Single changes in a nanobody designed against a HigA family antitoxin

The target is a HigA family addiction module antitoxin from Alteromonas.

Target sequence: MTMTRNKQLPVKHPGHVFRERVLNRKGMTISEAAKKLRIYRQYLKNFTEGKAPITVSLASNIALFTGISVEFWVRLQSTYDVYMNSRYHA

Starting nanobody, numbered sequentially along the chain: QVQLVESGGGLVQTGDSLRLSCAASGRTSDLWAMGWFRQAPGKERELVAAIDLDAGILYYADFAKGRFTISRDNAKNMLYLRMSSLKPEDTAVYYCAASDELGDADRRENYNYWGQGTQVTVSS

Modelled complex:
């Protein structure tokens, strides 16, 4: 299986994807999710608002919580970082 | 709540090209992934290509690399599969699929909306 990227498409921050596609779909609050992920609520809040990047540790906890691979979340973060960097240097 | 309708299938000869289209309607704003799968007689439905709509990441099965191109027209809610250098082994029913539940885009079980399929037949 081969992955490439359509560079013309915008890239959502992993925290926005997590809030929109996971938390909102489950009807789960930030407080509930922070407890299940065993992280501080403010940290998760910052992540979901796009103010903090995913770390490998957070990606691991989210992967266990969601059943969606660590590689998925890390790839999304790196794709986002590359996309944002290209806009600053254009 | 999402409907998918494929078109563009048909009978072609080895080496031909063909473009499949998939029109999506309904609550398409909730979709995070769209893709093409195929099923040959007596075989399991398998990934051909997919798009992660949040990141623009394109996934291709090994047999599709270099021959098939997936693309999307966001304004028209259309998904396309351009197939070139077609072989008899590509004969199958091709299905458009979409998902509104986040998962790995290359896994069939993560797609919860399916079209009825369009037949592609490649003769020798």
């Amino acid at each position: 299986m081969t992955m490439t990227r359509n560079k013309q498409l915008p890239v959502k921050h992993p925290g926005h994807v997590f809030r929109e596609r996971v938390l909102n779909r489950k009807g789960m609050t930030i407080s509930e999710a922070a407890k299940k992920l065993r992280i501080y609520r403010q940290y998760l809040k910052n992540f979901t608002e796009g103010k903090a990047p995913i770390t490998v540790s957070l990606a691991s906890n989210i992967a266990l919580f969601t059943g969606i691979s660590v590689e998925f979340w890390v790839r999304l973060q790196s794709t986002y970082d590359v996309y944002m960097n290209s806009r600053y240097h254009a | 709540q999402v409907q998918l309708v494929e078109s563009g299938g048909g009978l072609v000869q080895t080496g031909d090209s063909l473009r499949l289209s998939c029109a999506a309607s309904g609550r398409t704003s909730d979709l995070w992934a769209m893709g093409w799968f195929r099923q040959a007689p007596g075989k399991e439905r398998e990934l051909v290509a997919a798009i992660d709509l949040d990141a623009g990441i394109l996934y291709y099965a090994d047999f599709a690399k270099g021959r098939f191109t997936i693309s999307r027209d966001n304004a028209k809610n259309m998904l396309y599969l351009r197939m070139s250098s077609l072989k008899p082994e590509d004969t199958a029913v091709y299905y458009c699929a979409a998902s509104d539940e986040l998962g790995d885009a290359d896994r069939r079980e993560n797609y919860n909306y399916w079209g009825q399929g369009t037949q592609v037949t490649v003769s020798s």

All structures and outcomes described here are computed predictions, and none is a laboratory measurement.

Mutant I57W is predicted to be affinity-enhancing relative to the starting design. Ile57, in the binder's CDR2, rests against target Met3 and Arg75. Tryptophan keeps these partners, reaches target Thr4, Arg5 and Thr79 as well, and forms a hydrogen bond to Thr79. Its broad ring probably helps by spanning the target's N-terminal strand and a neighboring helix, evidently outweighing the hydrogen bonds lost from binder Tyr59 to target Arg75 and from binder Asp104 to target Ser69. This mutant becomes the template, the design on which further changes are made.

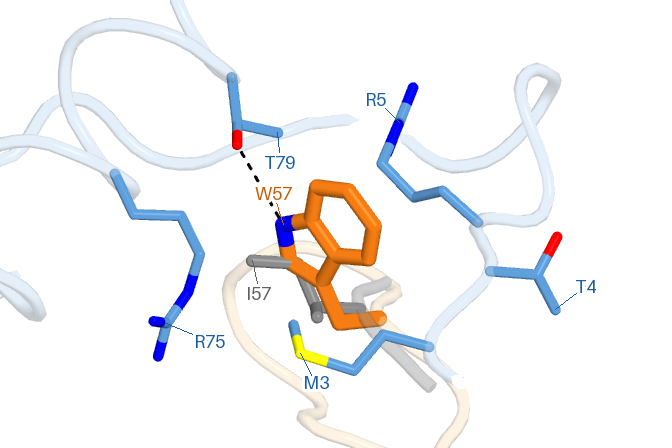
I57W is shown with the old side chain in gray, the new one in orange, and target Met3, Thr4, Arg5, Arg75 and Thr79 in blue. In every panel, a dashed line is a polar contact in that particular model; some don't hold up in repeat predictions, and the text doesn't count them.

With G56S installed, the binder is expected to be about equivalent to the template. Gly56 of CDR2 shares a backbone hydrogen bond with target Asn6. Serine gives up that bond and lies against target Leu9 instead. The small new contact may roughly offset the loss, and the template keeps its glycine.

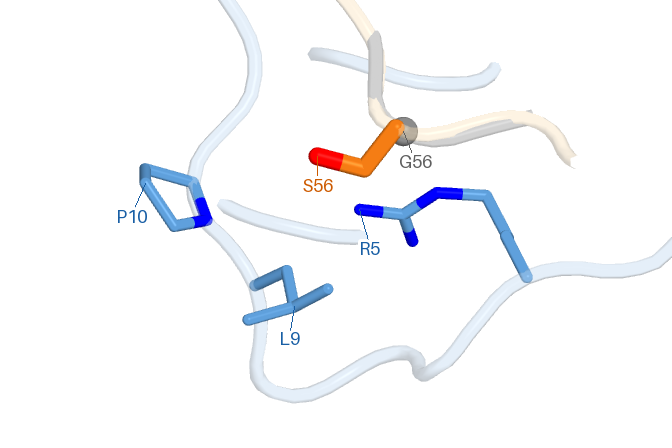
G56S is shown with target Arg5, Leu9 and Pro10.

L58P greatly weakens predicted binding. Leu58 of CDR2 lies against target Thr4 and pairs with it backbone to backbone, whereas the proline mutant cannot be placed reliably on the target. Proline has no amide hydrogen and restricts the main chain, so it probably disrupts the pairing with the target's N-terminal strand. The change is discarded.

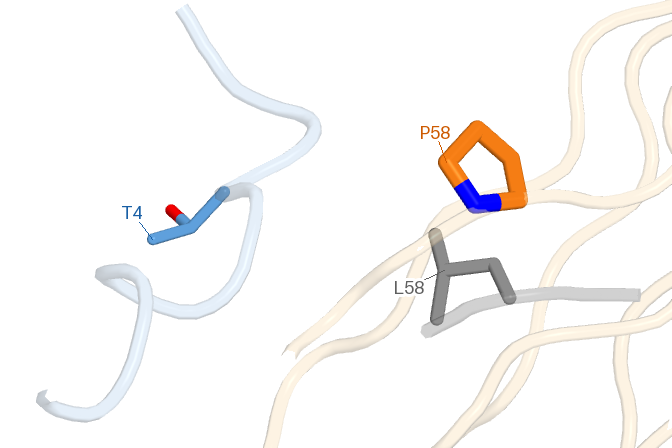
L58P is shown with target Thr4.

The G103M form of the binder is modelled to grip the target far less tightly. Gly103 of CDR3 only grazes target Ile68 and Phe72, and methionine makes only marginal contact with Phe72. These contacts do not explain so large a loss, although the loop may need glycine's flexibility to seat its neighbor, Leu102, in a largely hydrophobic patch of the target. The template is unchanged.

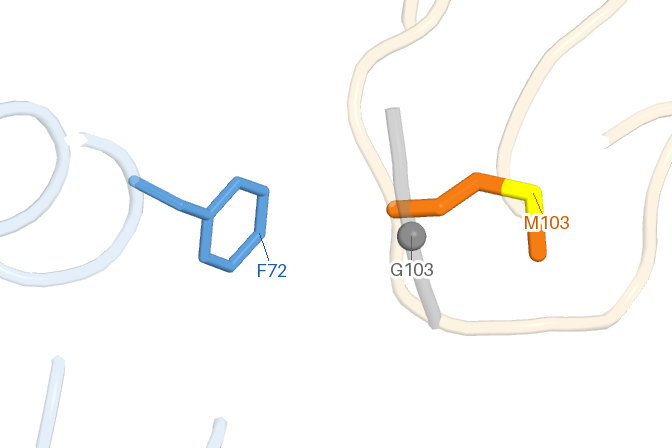
G103M is shown with target Phe72.

The predicted consequence of D54S is greatly weakened binding. Asp54 of CDR2 forms salt bridges with target Lys12 and Arg21, sits against Lys12 and Val17, and hydrogen-bonds to the Lys12 backbone. Serine retains only the backbone bond, which suggests that a negative charge between the two basic side chains is important. Elsewhere, binder Asp100 loses its salt bridge to target Arg25, and a new one between binder Asp104 and target Arg75 does not make up the deficit. Asp54 stays.

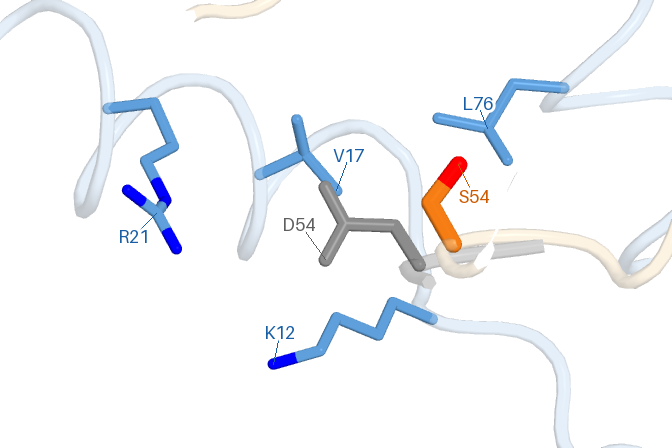
D54S is shown with target Lys12, Val17, Arg21 and Leu76.

Mutant W57F is predicted to be strongly affinity-lowering. Phenylalanine remains against target Arg5, Arg75 and Thr79 and picks up Phe72 and Leu76, but it leaves Met3 and Thr4 and cannot hydrogen-bond to Thr79. In CDR3, binder Leu102 also loses target Val17, Phe72 and Trp73 while gaining Thr66. An aromatic ring alone therefore seems insufficient, and the size and polar NH of tryptophan may both matter. The template retains Trp57.

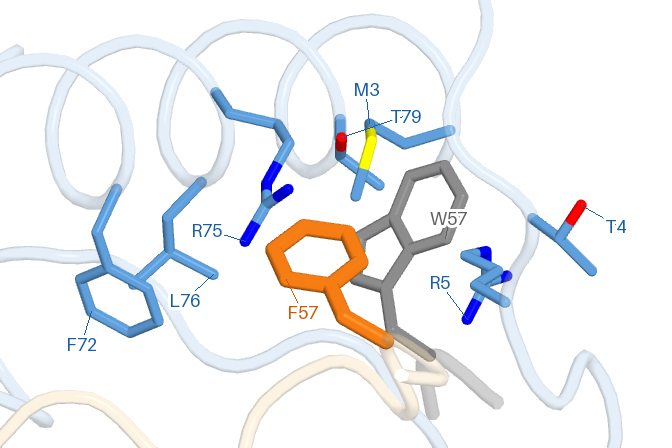
W57F is shown with target Met3, Thr4, Arg5, Phe72, Arg75, Leu76 and Thr79.

With L31I installed, the nanobody is expected to be a better binder than the template. Leu31 of CDR1 makes a hydrogen bond to target Arg21 through its backbone, while isoleucine has only a glancing contact with that residue. The contacts do not account for the gain, which may instead come from the effect of a beta-branched side chain on the shape of the loop. The change is kept, and the template now carries I57W and L31I.

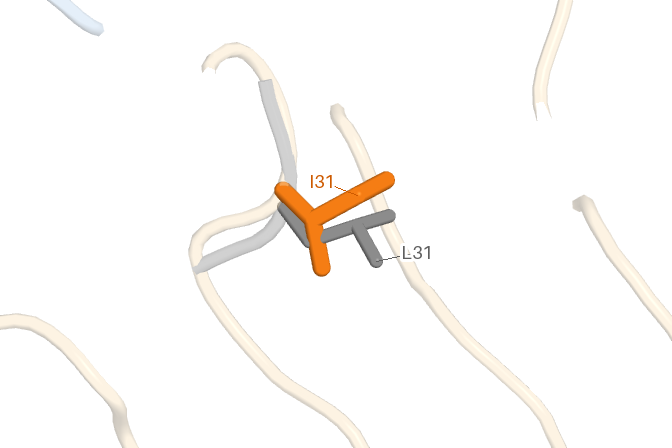
L31I is shown with no target residue near enough to be drawn.

D54Y sharply weakens binding in the model. Tyrosine preserves the backbone bond to target Lys12 and the contacts with Lys12 and Val17, and it adds a contact with Phe72 and a hydrogen bond to Arg21. It cannot, however, form either of aspartate's salt bridges, and binder Ser29 and Trp32 both lose their hold on target Arg21. As with serine, the missing charge is a likely cause, and extra bulk does not appear to replace it. The template stands.

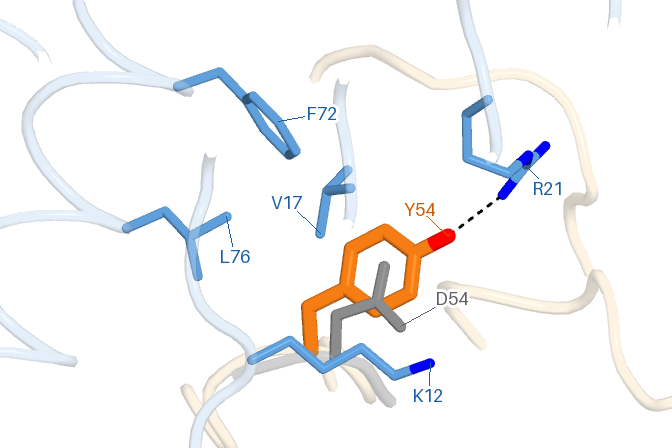
D54Y is shown with target Lys12, Val17, Arg21, Phe72 and Leu76.

The W32D form of the binder is predicted to hold the target much less tightly. Trp32 of CDR1 lies against target Arg21, and aspartate replaces this contact with salt bridges to Arg21 and Arg25. Meanwhile, binder Asp100 loses its own salt bridge to target Arg25, and the side chains of binder Trp57 and Leu58 slip away from target Thr4, with Trp57 moving toward the helix that bears Phe72, Leu76 and Thr79. The new acid may merely compete for arginines that already have partners, while removing a large ring that supports the interface. The change is not adopted.

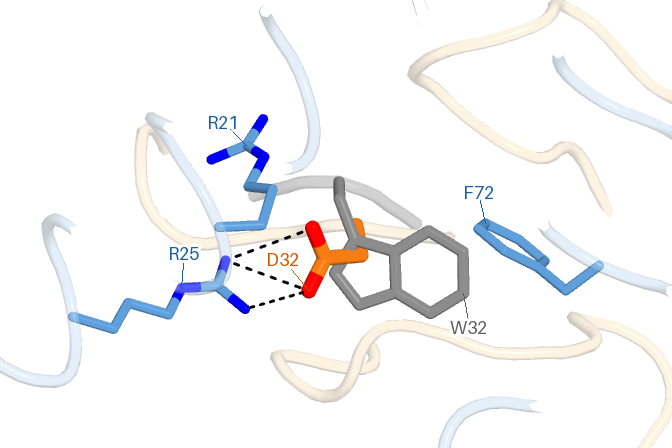
W32D is shown with target Arg21, Arg25 and Phe72.

The computed consequence of A55P is weakened binding. Ala55 of CDR2 hydrogen-bonds through its backbone to target Arg5. Proline keeps that bond and adds contacts with target Val11, Leu76 and Thr79. However, the adjacent binder Asp54 loses its backbone bond to target Lys12, and binder Ser29 and Trp32 disengage from target Arg21. The rigid ring probably gains its contacts at the cost of displacing these neighbors, and the template keeps Ala55.

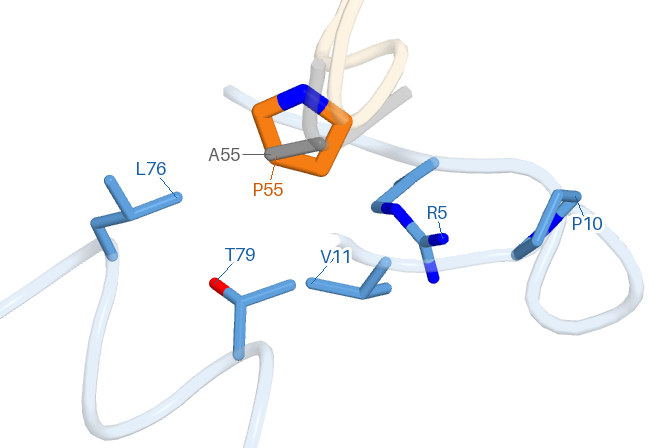
A55P is shown with target Arg5, Pro10, Val11, Leu76 and Thr79.

Mutant I31E is classed by the prediction as affinity-lowering. Like isoleucine, glutamate only brushes target Arg21, and it forms no salt bridge there. The backbone of nearby binder Ser29 loses its hydrogen bond to that arginine. Taken with the leucine result, this suggests that position 31 acts indirectly, through the conformation of CDR1. Ile31 is retained.

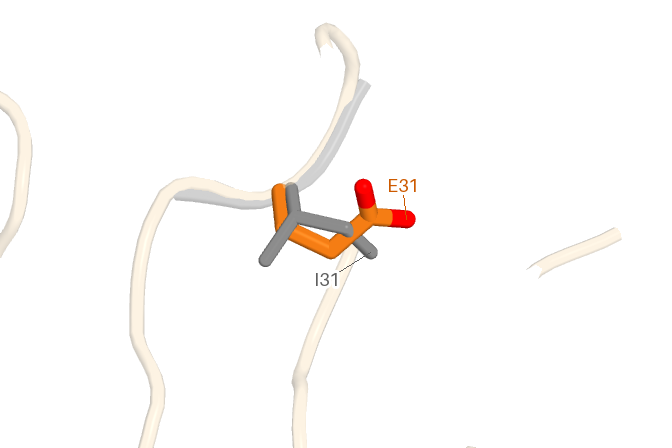
I31E is shown without target residues, as none lies close enough.

With W57N installed, the binder is expected to be far inferior to the template. Asparagine contacts only target Met3, giving up tryptophan's contacts with Thr4, Arg5 and Arg75 and its hydrogen bond to Thr79. Although it can donate hydrogen bonds, it is probably too short to reach from the strand to the helix. The change is dropped.

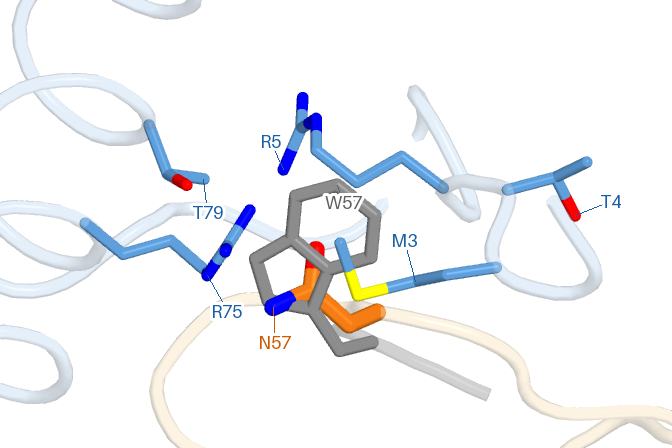
W57N is shown with target Met3, Thr4, Arg5, Arg75 and Thr79.

E101N has little effect on predicted binding. Glu101 of CDR3 has no consistent partner on the target, and asparagine comes only into slight contact with target Arg25. Binder Trp57 also settles against target Thr79, with no evident benefit. The charge at position 101 thus seems to contribute little, and the template is left as it is.

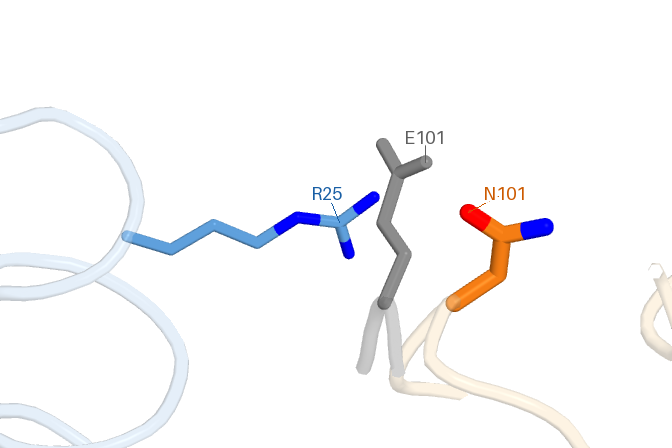
E101N is shown with target Arg25.

The D54E form of the binder is modelled to grip the target less tightly. Glutamate keeps the salt bridge to target Arg21 and the contact with Val17, but loses all of aspartate's interactions with Lys12. Binder Trp32 also parts from target Arg21. The penalty is smaller than with serine or tyrosine, which suggests that the charge recovers part of the interaction but that aspartate's shorter length is needed to engage both basic residues. Asp54 remains in place.

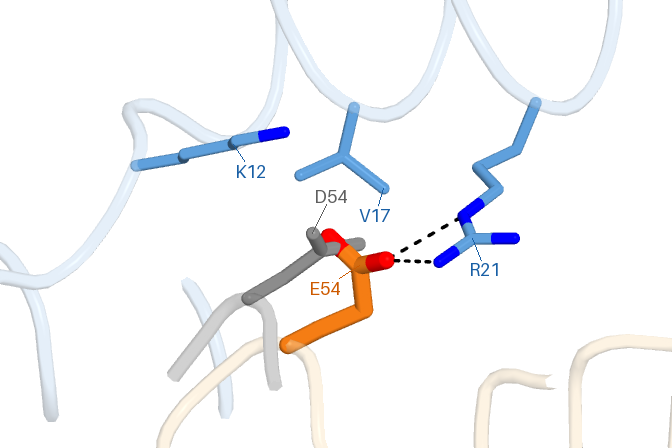
D54E is shown with target Lys12, Val17 and Arg21.

The predicted consequence of G103M, now made on the template containing Ile31, is greatly weakened binding. Glycine here skims target Phe72, and methionine skims both Ile68 and Phe72 without settling against either. The contacts again offer no explanation, but the same result in two backgrounds supports the idea that CDR3 needs a small or flexible residue at this point. The template keeps Gly103.

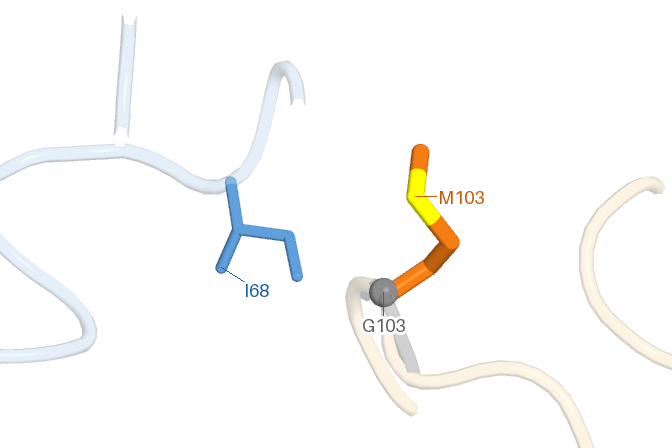
G103M is shown with target Ile68.

Mutant G56D is predicted to be affinity-lowering. Like serine, aspartate trades glycine's backbone bond with target Asn6 for a contact with target Leu9, and binder Trp57 additionally comes to rest on target Thr79. Because serine loses the same bond at no clear cost, the penalty more likely arises from placing a larger, charged group beside a hydrophobic leucine. The change is not carried forward.

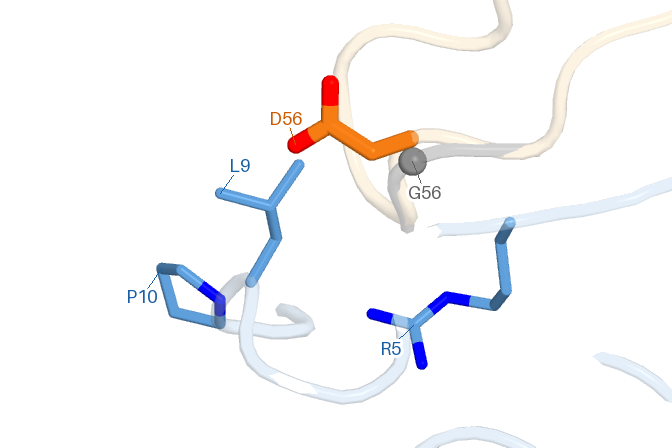
G56D is shown with target Arg5, Leu9 and Pro10.

With W57F installed on the Ile31 template, the nanobody is expected to be an inferior binder. Phenylalanine here contacts target Met3, Arg5, Arg75 and Thr79, but lacks tryptophan's contact with Thr4 and its hydrogen bond to Thr79. The side chain of binder Leu58 also leaves target Thr4. The loss is milder than in the earlier background, possibly because binder Leu102 keeps its partners this time. Trp57 stays.

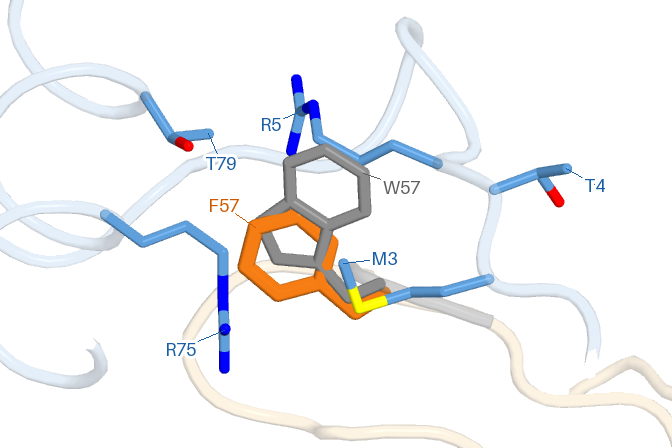
W57F is shown with target Met3, Thr4, Arg5, Arg75 and Thr79.

W57S greatly weakens computed binding. Of tryptophan's target partners, serine keeps only Met3. Binder Leu58 gains a contact with target Arg5, but hydrogen bonds are lost from binder Ala55 to target Arg5, from binder Tyr60 to target Thr2, and from binder Asp62 to target Met1. The large ring therefore appears to help hold the target's whole N-terminal segment against the binder. The template is unchanged.

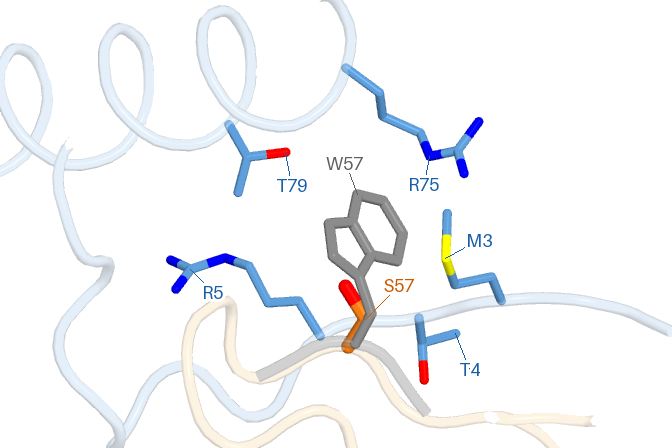
W57S is shown with target Met3, Thr4, Arg5, Arg75 and Thr79.

The best design overall carries I57W and L31I. It is predicted to bind far better than the starting nanobody, and its interface is modelled with moderate confidence.

Final sequence: QVQLVESGGGLVQTGDSLRLSCAASGRTSDIWAMGWFRQAPGKERELVAAIDLDAGWLYYADFAKGRFTISRDNAKNMLYLRMSSLKPEDTAVYYCAASDELGDADRRENYNYWGQGTQVTVSS

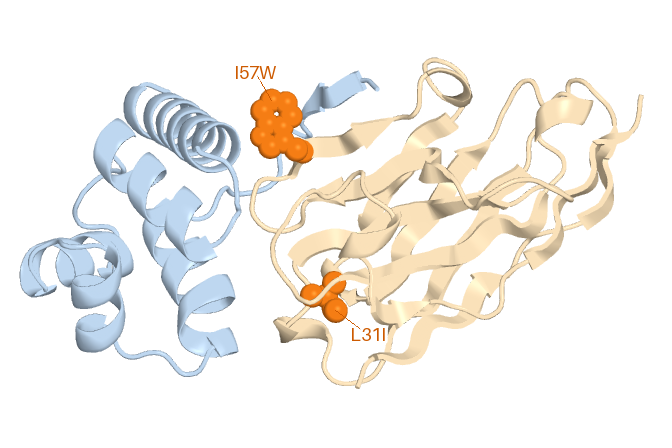
The whole final complex is shown with the target in pale blue, the binder in pale orange, and the side chains that differ from the start as orange spheres.

The predictions favor a binder that pairs its backbone with the target's N-terminal segment, here through CDR2 and the adjoining framework. Binder position 57 does best with tryptophan, which links that segment to target Arg75 and Thr79; isoleucine, phenylalanine, asparagine and serine all fall short. Position 54 calls for aspartate, a short acid that engages both target Lys12 and Arg21. In CDR1, the predictions prefer tryptophan to aspartate at position 32, against target Arg21, and isoleucine to leucine or glutamate at position 31. Binder Asp100 pairs with target Arg25, and binder Leu102 occupies the patch formed by target Val17, Arg21, Ile68, Phe72 and Trp73, although neither position is varied here.

Serine at binder position 56 and asparagine at 101 appear to be tolerated. The predictions disfavor proline at 55 or 58, methionine in place of Gly103, and added acids at 31, 32 or 56, despite the target's nearby basic residues. Overall, they favor preserving the backbone pairing and the Asp54 salt bridges over gaining new contacts that displace them.